The nanobody covers a patch where a short, partly hydrophobic loop meets neighbouring strands bearing aromatic and basic side chains. The patch belongs to a T9SS C-terminal target domain-containing protein from Ignavibacteriota. All structures and binding effects here are computed, not measured, and may be mistaken.

Target sequence: MKLLVKYDPVENNDFSIIPKIFSLSQNYPNPFNPTTKIKYSLPIDARVNLIIYDILGREVKRLVSDEIIKAGNHTVEFNGTNLASGVYFYRLETDKFTDTKKMVLVK

Starting nanobody: QVQLVESGGGLVQPGGRLRLSCAASGFTSPIGAMQWYRQSPGTERELVAAIYIPFNFIDYGDSVKGRFTISRDNAKTTVYLEMNSLKPEDTATYYCSAHANDDHYWGRGTQVTVSS

Predicted complex (target, then binder):
Amino acid sequence: MKLLVKYDPVENNDFSIIPKIFSLSQNYPNPFNPTTKIKYSLPIDARVNLIIYDILGREVKRLVSDEIIKAGNHTVEFNGTNLASGVYFYRLETDKFTDTKKMVLVK
Amino acid sequence: QVQLVESGGGLVQPGGRLRLSCAASGFTSPIGAMQWYRQSPGTERELVAAIYIPFNFIDYGDSVKGRFTISRDNAKTTVYLEMNSLKPEDTATYYCSAHANDDHYWGRGTQVTVSS
């Protein structure tokens, strides 16, 4: 397969899977111990925050911190080794889309 | 003096409805979550419903989904549990709980009995 891309032919393969909508998926596995994967989709390039909060709404981790992320499907791993078992929230924020999901750490 | 006071329990026939209330007072730190648990003699407490306040996220135990509804008043000091389509299996002591400042607080409970 030949791609006529001026700058980066490898990136052209990523364009074939561009999602049509923003989404934030339920983490898997859930409950998790101690790691889980969080997937999200961007139909356009966006400035993204993906932040983990505890049950009181306190920030415990930034998985993506105010970064421009290219359109596509993304997977981020979260490691809860140093956290107590319990309920946590992960929140995806962009200018056009915000969503929050619940996850359960069981050690 | 932190206090959680449940009310609204009682005896009701199968298929009936009840509304439980939990009034919170004395908290000096923000409440992060308020929950309803229930327990029958000889069993472990089980989660019935929860409101996680920072994101207004609501969760239900599998056995009560579609029948029970948790809510808060506008002042956010009272939490309710609307119980519809009650079954004998729902008979238990119902406890309110709250999470604040790394502590987990419990009320004394209110009895719900579903019997013909």

Numbering is sequential along each chain, with no antibody scheme, and every mutation is in the binder. At the start, binder Y52, P54, F55, F57 and D59 in CDR2 span the target's loop and strands. Binder A33 in CDR1 and H99 in CDR3 lean on target I55, while binder D102 pairs with target R58. This is the initial working design.

Predicted binding after G32L is worse than that of the working design. The glycine only grazes target I55 and L56. Leucine settles against L56, but binder A33 loses its hold on target I55, so the added bulk may displace its neighbour.

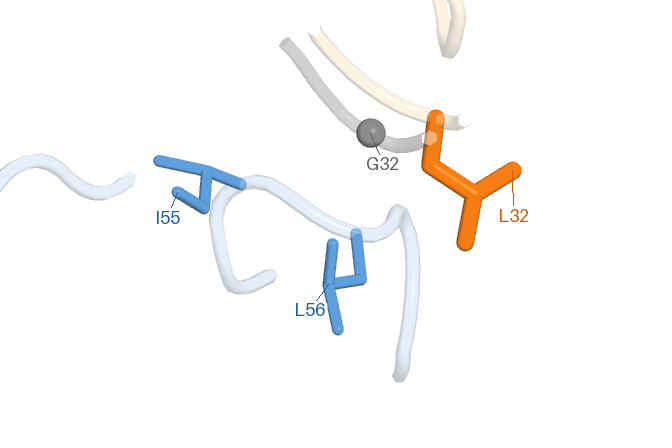
G32L beside target I55 and L56, with the old side chain gray, the new one orange and target residues blue. Dashes in these pictures mark polar contacts in a single prediction; only those that persist from model to model count as bonds in the text.

With F55L, predicted affinity rises. The phenylalanine lies against target Y53, F89, R91 and T100. Leucine keeps Y53 and F89, reaches target G57 and gains a backbone hydrogen bond to R91, although binder A33 and P54 lose some packing. The smaller side chain may let CDR2 seat better. F55L enters the working design.

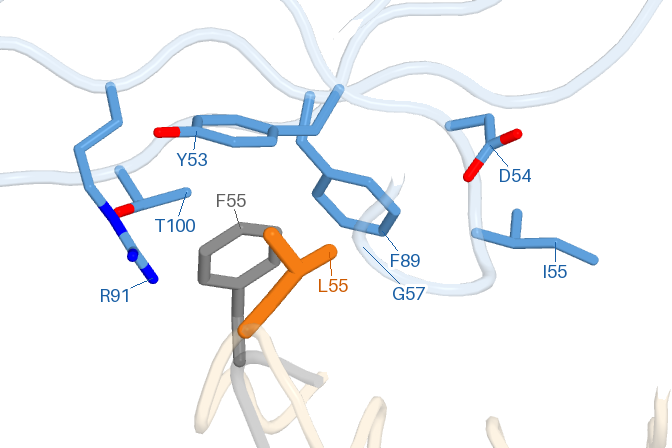
F55L among target Y53, G57, F89, R91 and T100.

For H99F, the model expects binding to fall. Either ring rests on target I55. Elsewhere, binder Y52 gains contact with target K102, but binder D59 stops packing against that lysine and the hydrogen bond to target R91 disappears. The larger ring may nudge CDR2 out of place.

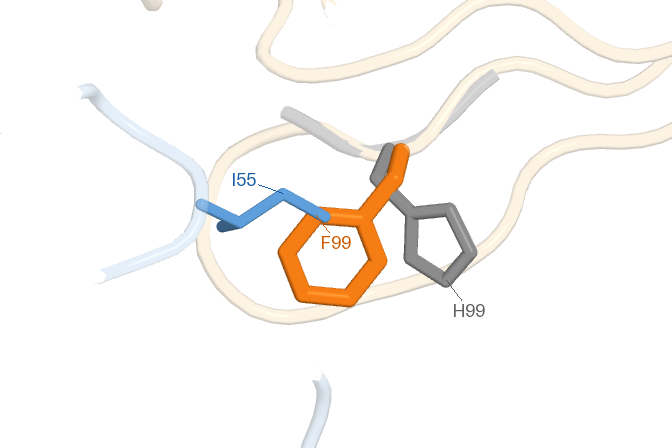
H99F beside target I55, with the old binder laid onto the new pose.

Against the working design, F57H/D59W/N101V computes as strongly negative for binding. No reliable pose emerges, so we can read only the old contacts. Binder F57 covers target F89 and T100 through K102, D59 forms a salt bridge with target K102, and N101 brushes target L56. Losing hydrophobic cover and a charge pair together is a plausible cause.

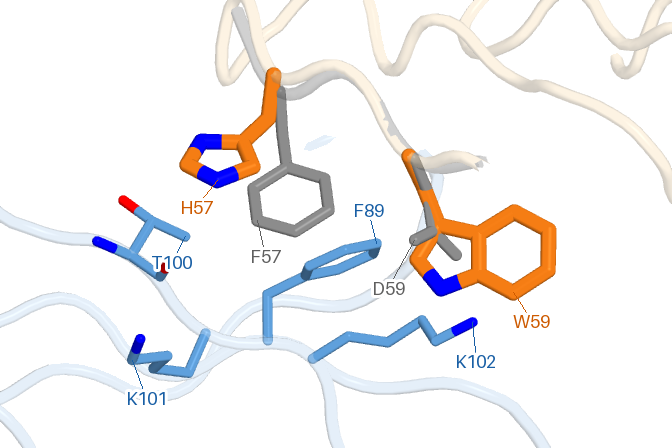
F57H and D59W laid onto the earlier pose, near target F89, T100, K101 and K102.

Should the binder carry F57I, its predicted affinity holds steady. Isoleucine keeps target F89 and T100 but lets go of target K101 and K102, suggesting that the hydrophobic contact matters more than the ring's reach. The working design keeps phenylalanine.

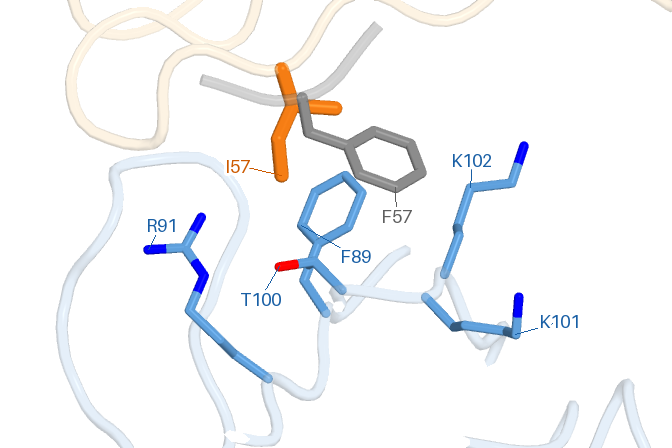
F57I with target F89, T100, K101 and K102.

Modelled binding after N101G is on par with the working design. Asparagine and glycine both merely skim target L56, so this side chain seems to contribute little. The mutation is not kept.

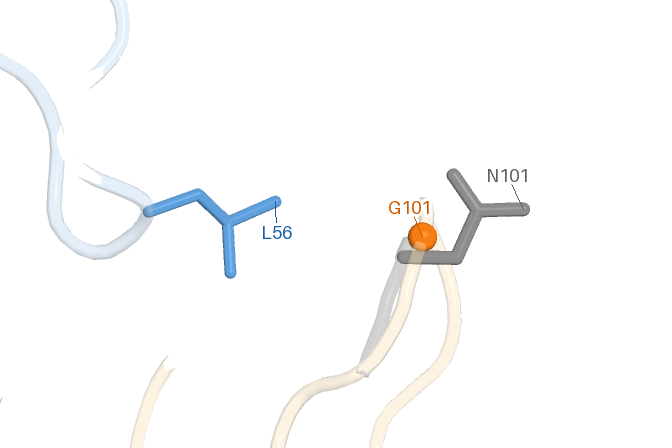
N101G beside target L56.

When Y52R/F57T/D59E modifies the binder, predicted affinity drops sharply, and the complex cannot be placed with confidence. Binder Y52 ordinarily packs against target I55 and F89, and binder F57 shares F89. Arginine and threonine probably suit that greasy surface poorly, and glutamate lengthens the partner of target K102, but the effects cannot be separated.

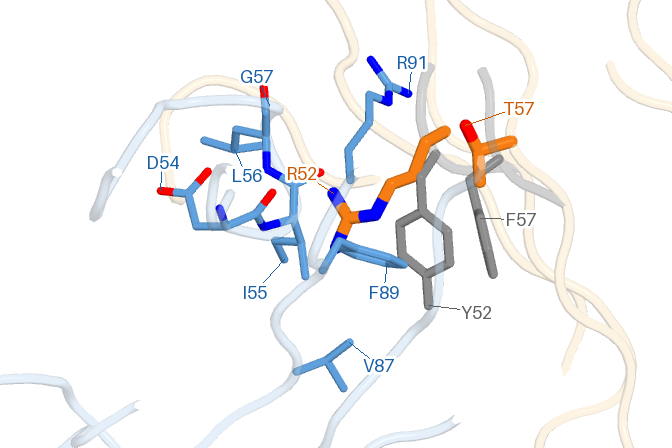
F57T and Y52R laid onto the earlier pose, near target I55, V87 and F89.

For A33V/F57E/H99M, the model expects a steep loss of binding, and it offers no trustworthy pose. Binder A33 and H99 sit by target I55, the alanine only just touching. Replacing binder F57 with a carboxylate beside target F89 is a likely liability, though it is not tested alone.

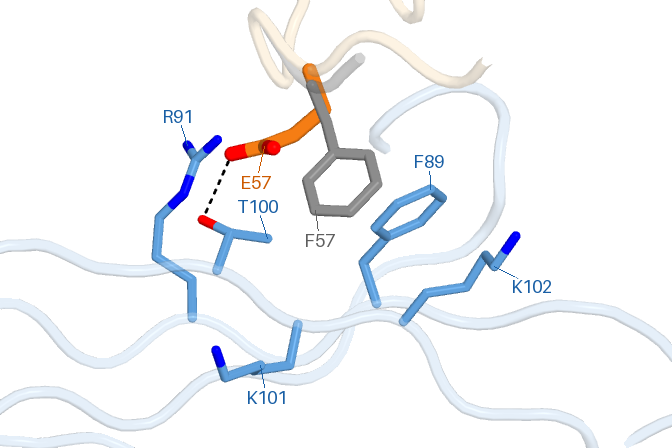
F57E near target F89, R91, T100, K101 and K102.

Compared with the working design, G32A computes as flat for binding. The new methyl group meets target L56 while binder P54 loses that contact, apparently an even trade. Alanine fits where leucine is costly, but glycine stays for now.

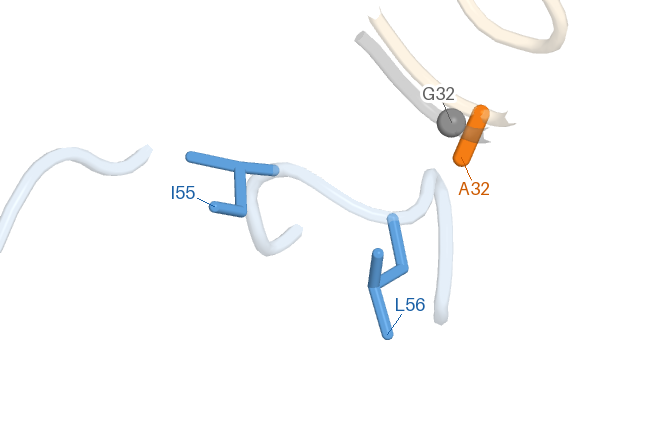
G32A beside target I55 and L56.

If the binder carries L55V, its affinity is expected to hold. Valine retains target Y53 and F89 and the backbone hydrogen bond to R91, while binder P54 takes over the contact with target G57. Either aliphatic residue seems adequate, and leucine remains.

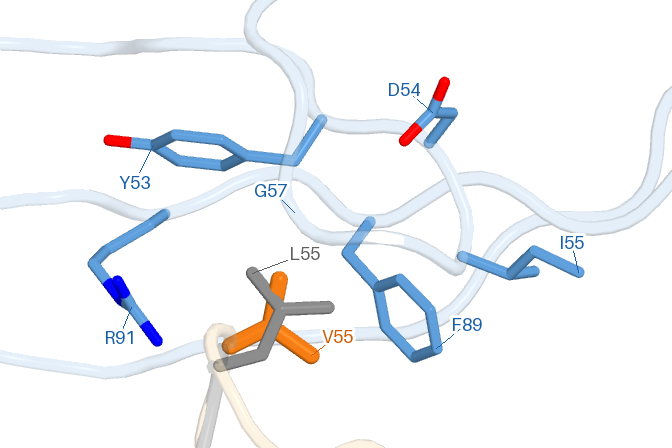
L55V among target Y53, G57, F89 and R91.

Binding after H99R is predicted to be weaker than the working design's. Arginine packs against target I55 just as histidine does, so the contacts do not explain the loss. Both it and phenylalanine are larger than histidine, which hints at limited room.

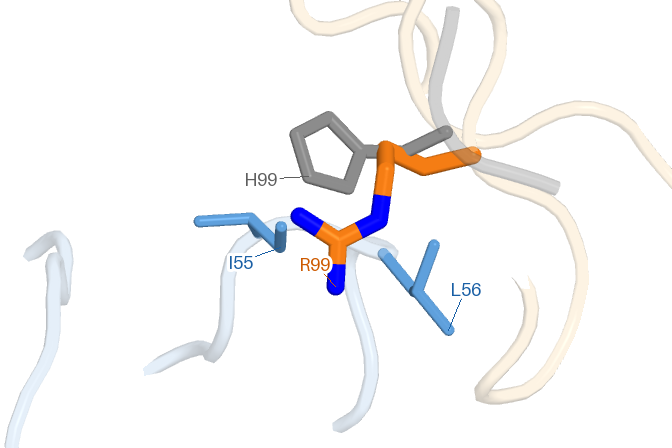
H99R beside target I55 and L56.

With P54V/D59W/N101K, modelled affinity falls a long way. The pose shifts, and binder positions 54 and 101, formerly at target L56, make no lasting contact. Tryptophan lies against target F89 and K102 but cannot form the salt bridge. Binder Y52 gains packing and a hydrogen bond on the target loop, while binder L55 leaves target F89 and binder F57 leaves the lysines. The new contacts apparently fail to replace the old.

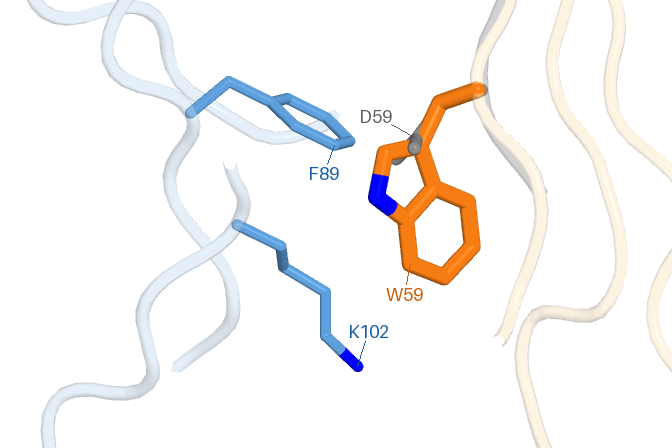
D59W with target F89 and K102, the old binder laid onto the new pose.

For G32A/A33V/P54K, the model expects binding to rise. Binder A32 now packs against target L56, V33 lightly touches target I55 and L56, and K54 rests on target G57, whereas the proline lay on L56. The binder may follow the loop more closely this way. G32A alone is neutral, so the gain presumably involves the other mutations or the combination. All three enter the working design.

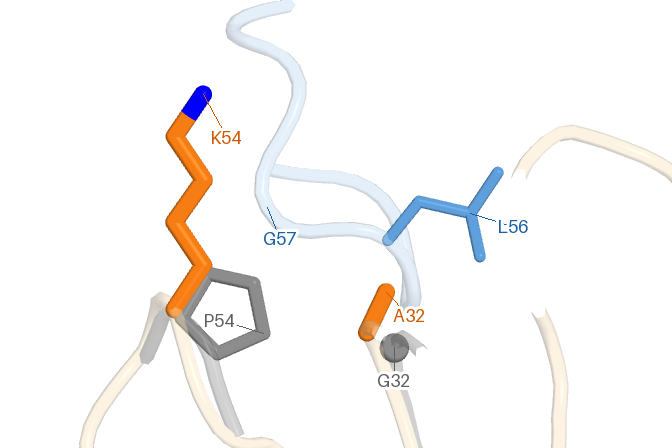
P54K and G32A beside target L56 and G57.

Against this updated working design, Y52L computes as heavily negative for binding, with no dependable pose. Tyrosine spans target I55 and F89, linking loop and strand. Leucine is hydrophobic too, so the ring's size and flat shape probably matter.

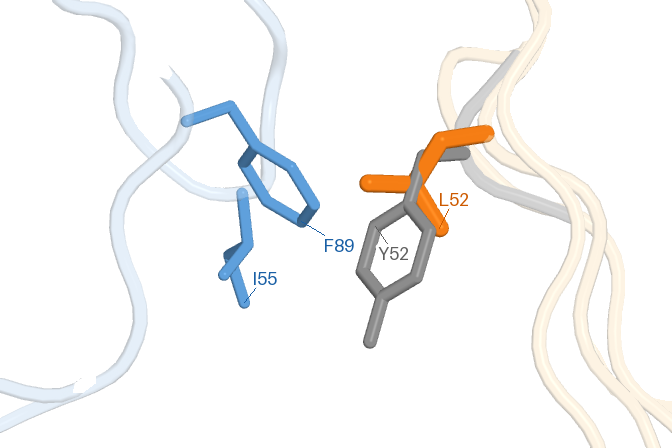
Y52L between target I55 and F89.

Should the binder carry D59N, its predicted affinity falls steeply. Aspartate packs against target K102 and forms a salt bridge with it, whereas asparagine hardly reaches it. The two are nearly the same size, which points to the negative charge as the important feature.

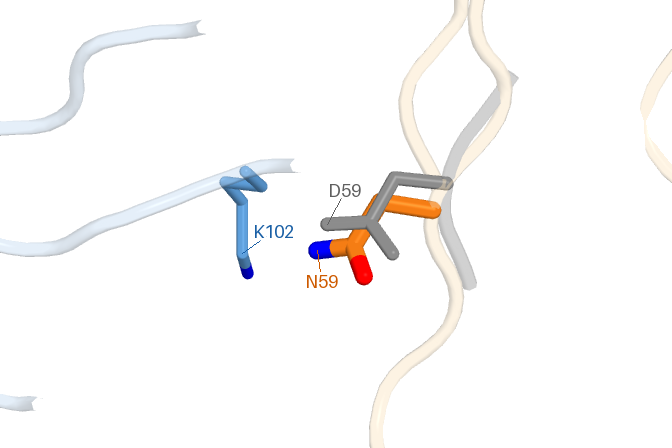
D59N beside target K102.

Predicted binding after Y52D/K54P/L55I is far below that of the working design, and no convincing pose forms. The mutations disturb binder Y52 on target I55 and F89, binder K54 on target G57, and binder L55 between loop and strands. Given Y52L, losing the tyrosine could be enough, but no mutation is isolated here.

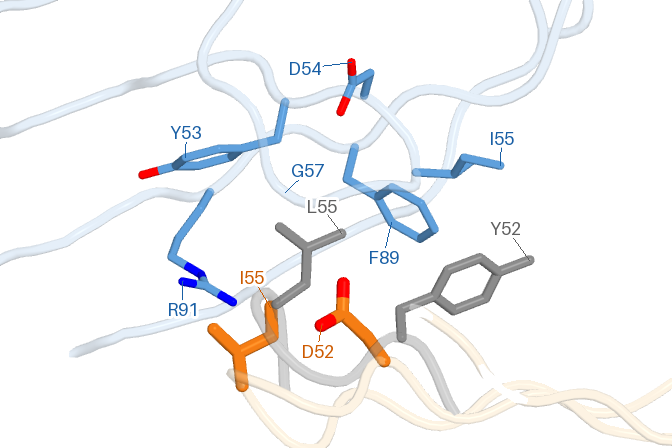
L55I and Y52D laid onto the earlier pose, near target Y53, I55, G57, F89 and R91.

With Y52S/L55I/D59G, expected affinity again drops sharply, leaving no reliable pose. Serine removes the ring over target I55 and F89, and glycine removes the charge facing target K102. Both positions are sensitive individually, so this says little about isoleucine at binder position 55.

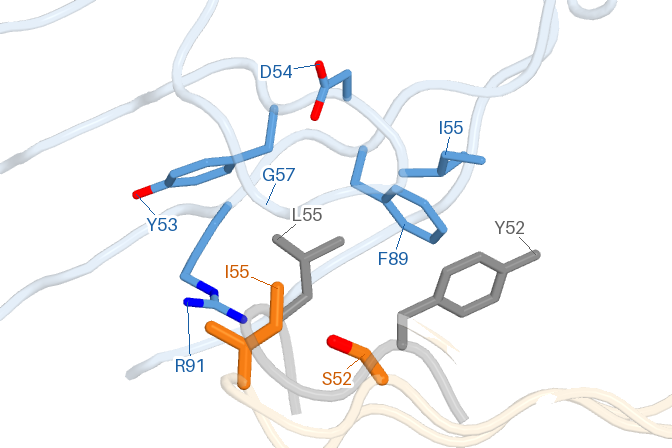
L55I and Y52S laid onto the earlier pose, near target Y53, I55, G57, F89 and R91.

The best design overall carries G32A/A33V/P54K/F55L. It is predicted to bind far better than the starting nanobody, with a moderately confident interface.

Final nanobody: QVQLVESGGGLVQPGGRLRLSCAASGFTSPIAVMQWYRQSPGTERELVAAIYIKLNFIDYGDSVKGRFTISRDNAKTTVYLEMNSLKPEDTATYYCSAHANDDHYWGRGTQVTVSS

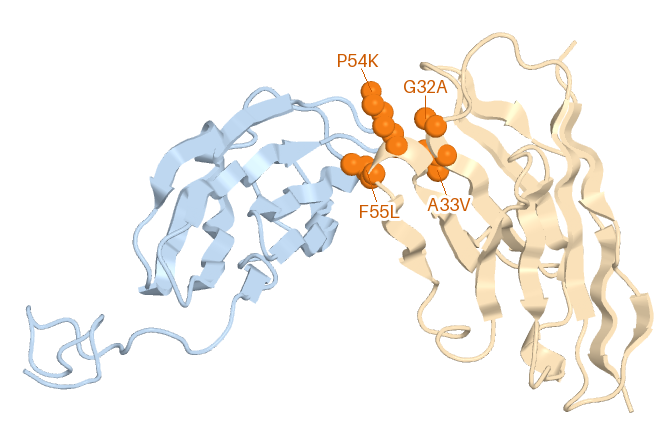
The final complex, with the target pale blue, the binder pale orange and side chains that differ from the start as orange spheres.

The predictions favor a binder whose CDR2 covers the hydrophobic surface around target I55 and F89 and supplies an acid for target K102. That means tyrosine at binder position 52 and aspartate at 59, where even leucine and asparagine, respectively, are very costly. Binder position 55 does best with leucine or valine, packed against target Y53 and F89 with a backbone hydrogen bond to R91. Binder position 57 accepts phenylalanine or isoleucine over target F89 and T100, while polar replacements appear only in combinations that fare badly.

Along the target loop, the predictions favor binder A32, V33 and K54 as a set, with histidine at 99 against target I55 and L56. The salt bridge from binder D102 to target R58 persists but is untested, and the side chain of binder N101 seems dispensable. Avoid bulk at binder position 32, phenylalanine or arginine at 99, and any change that removes the ring at 52 or the charge at 59.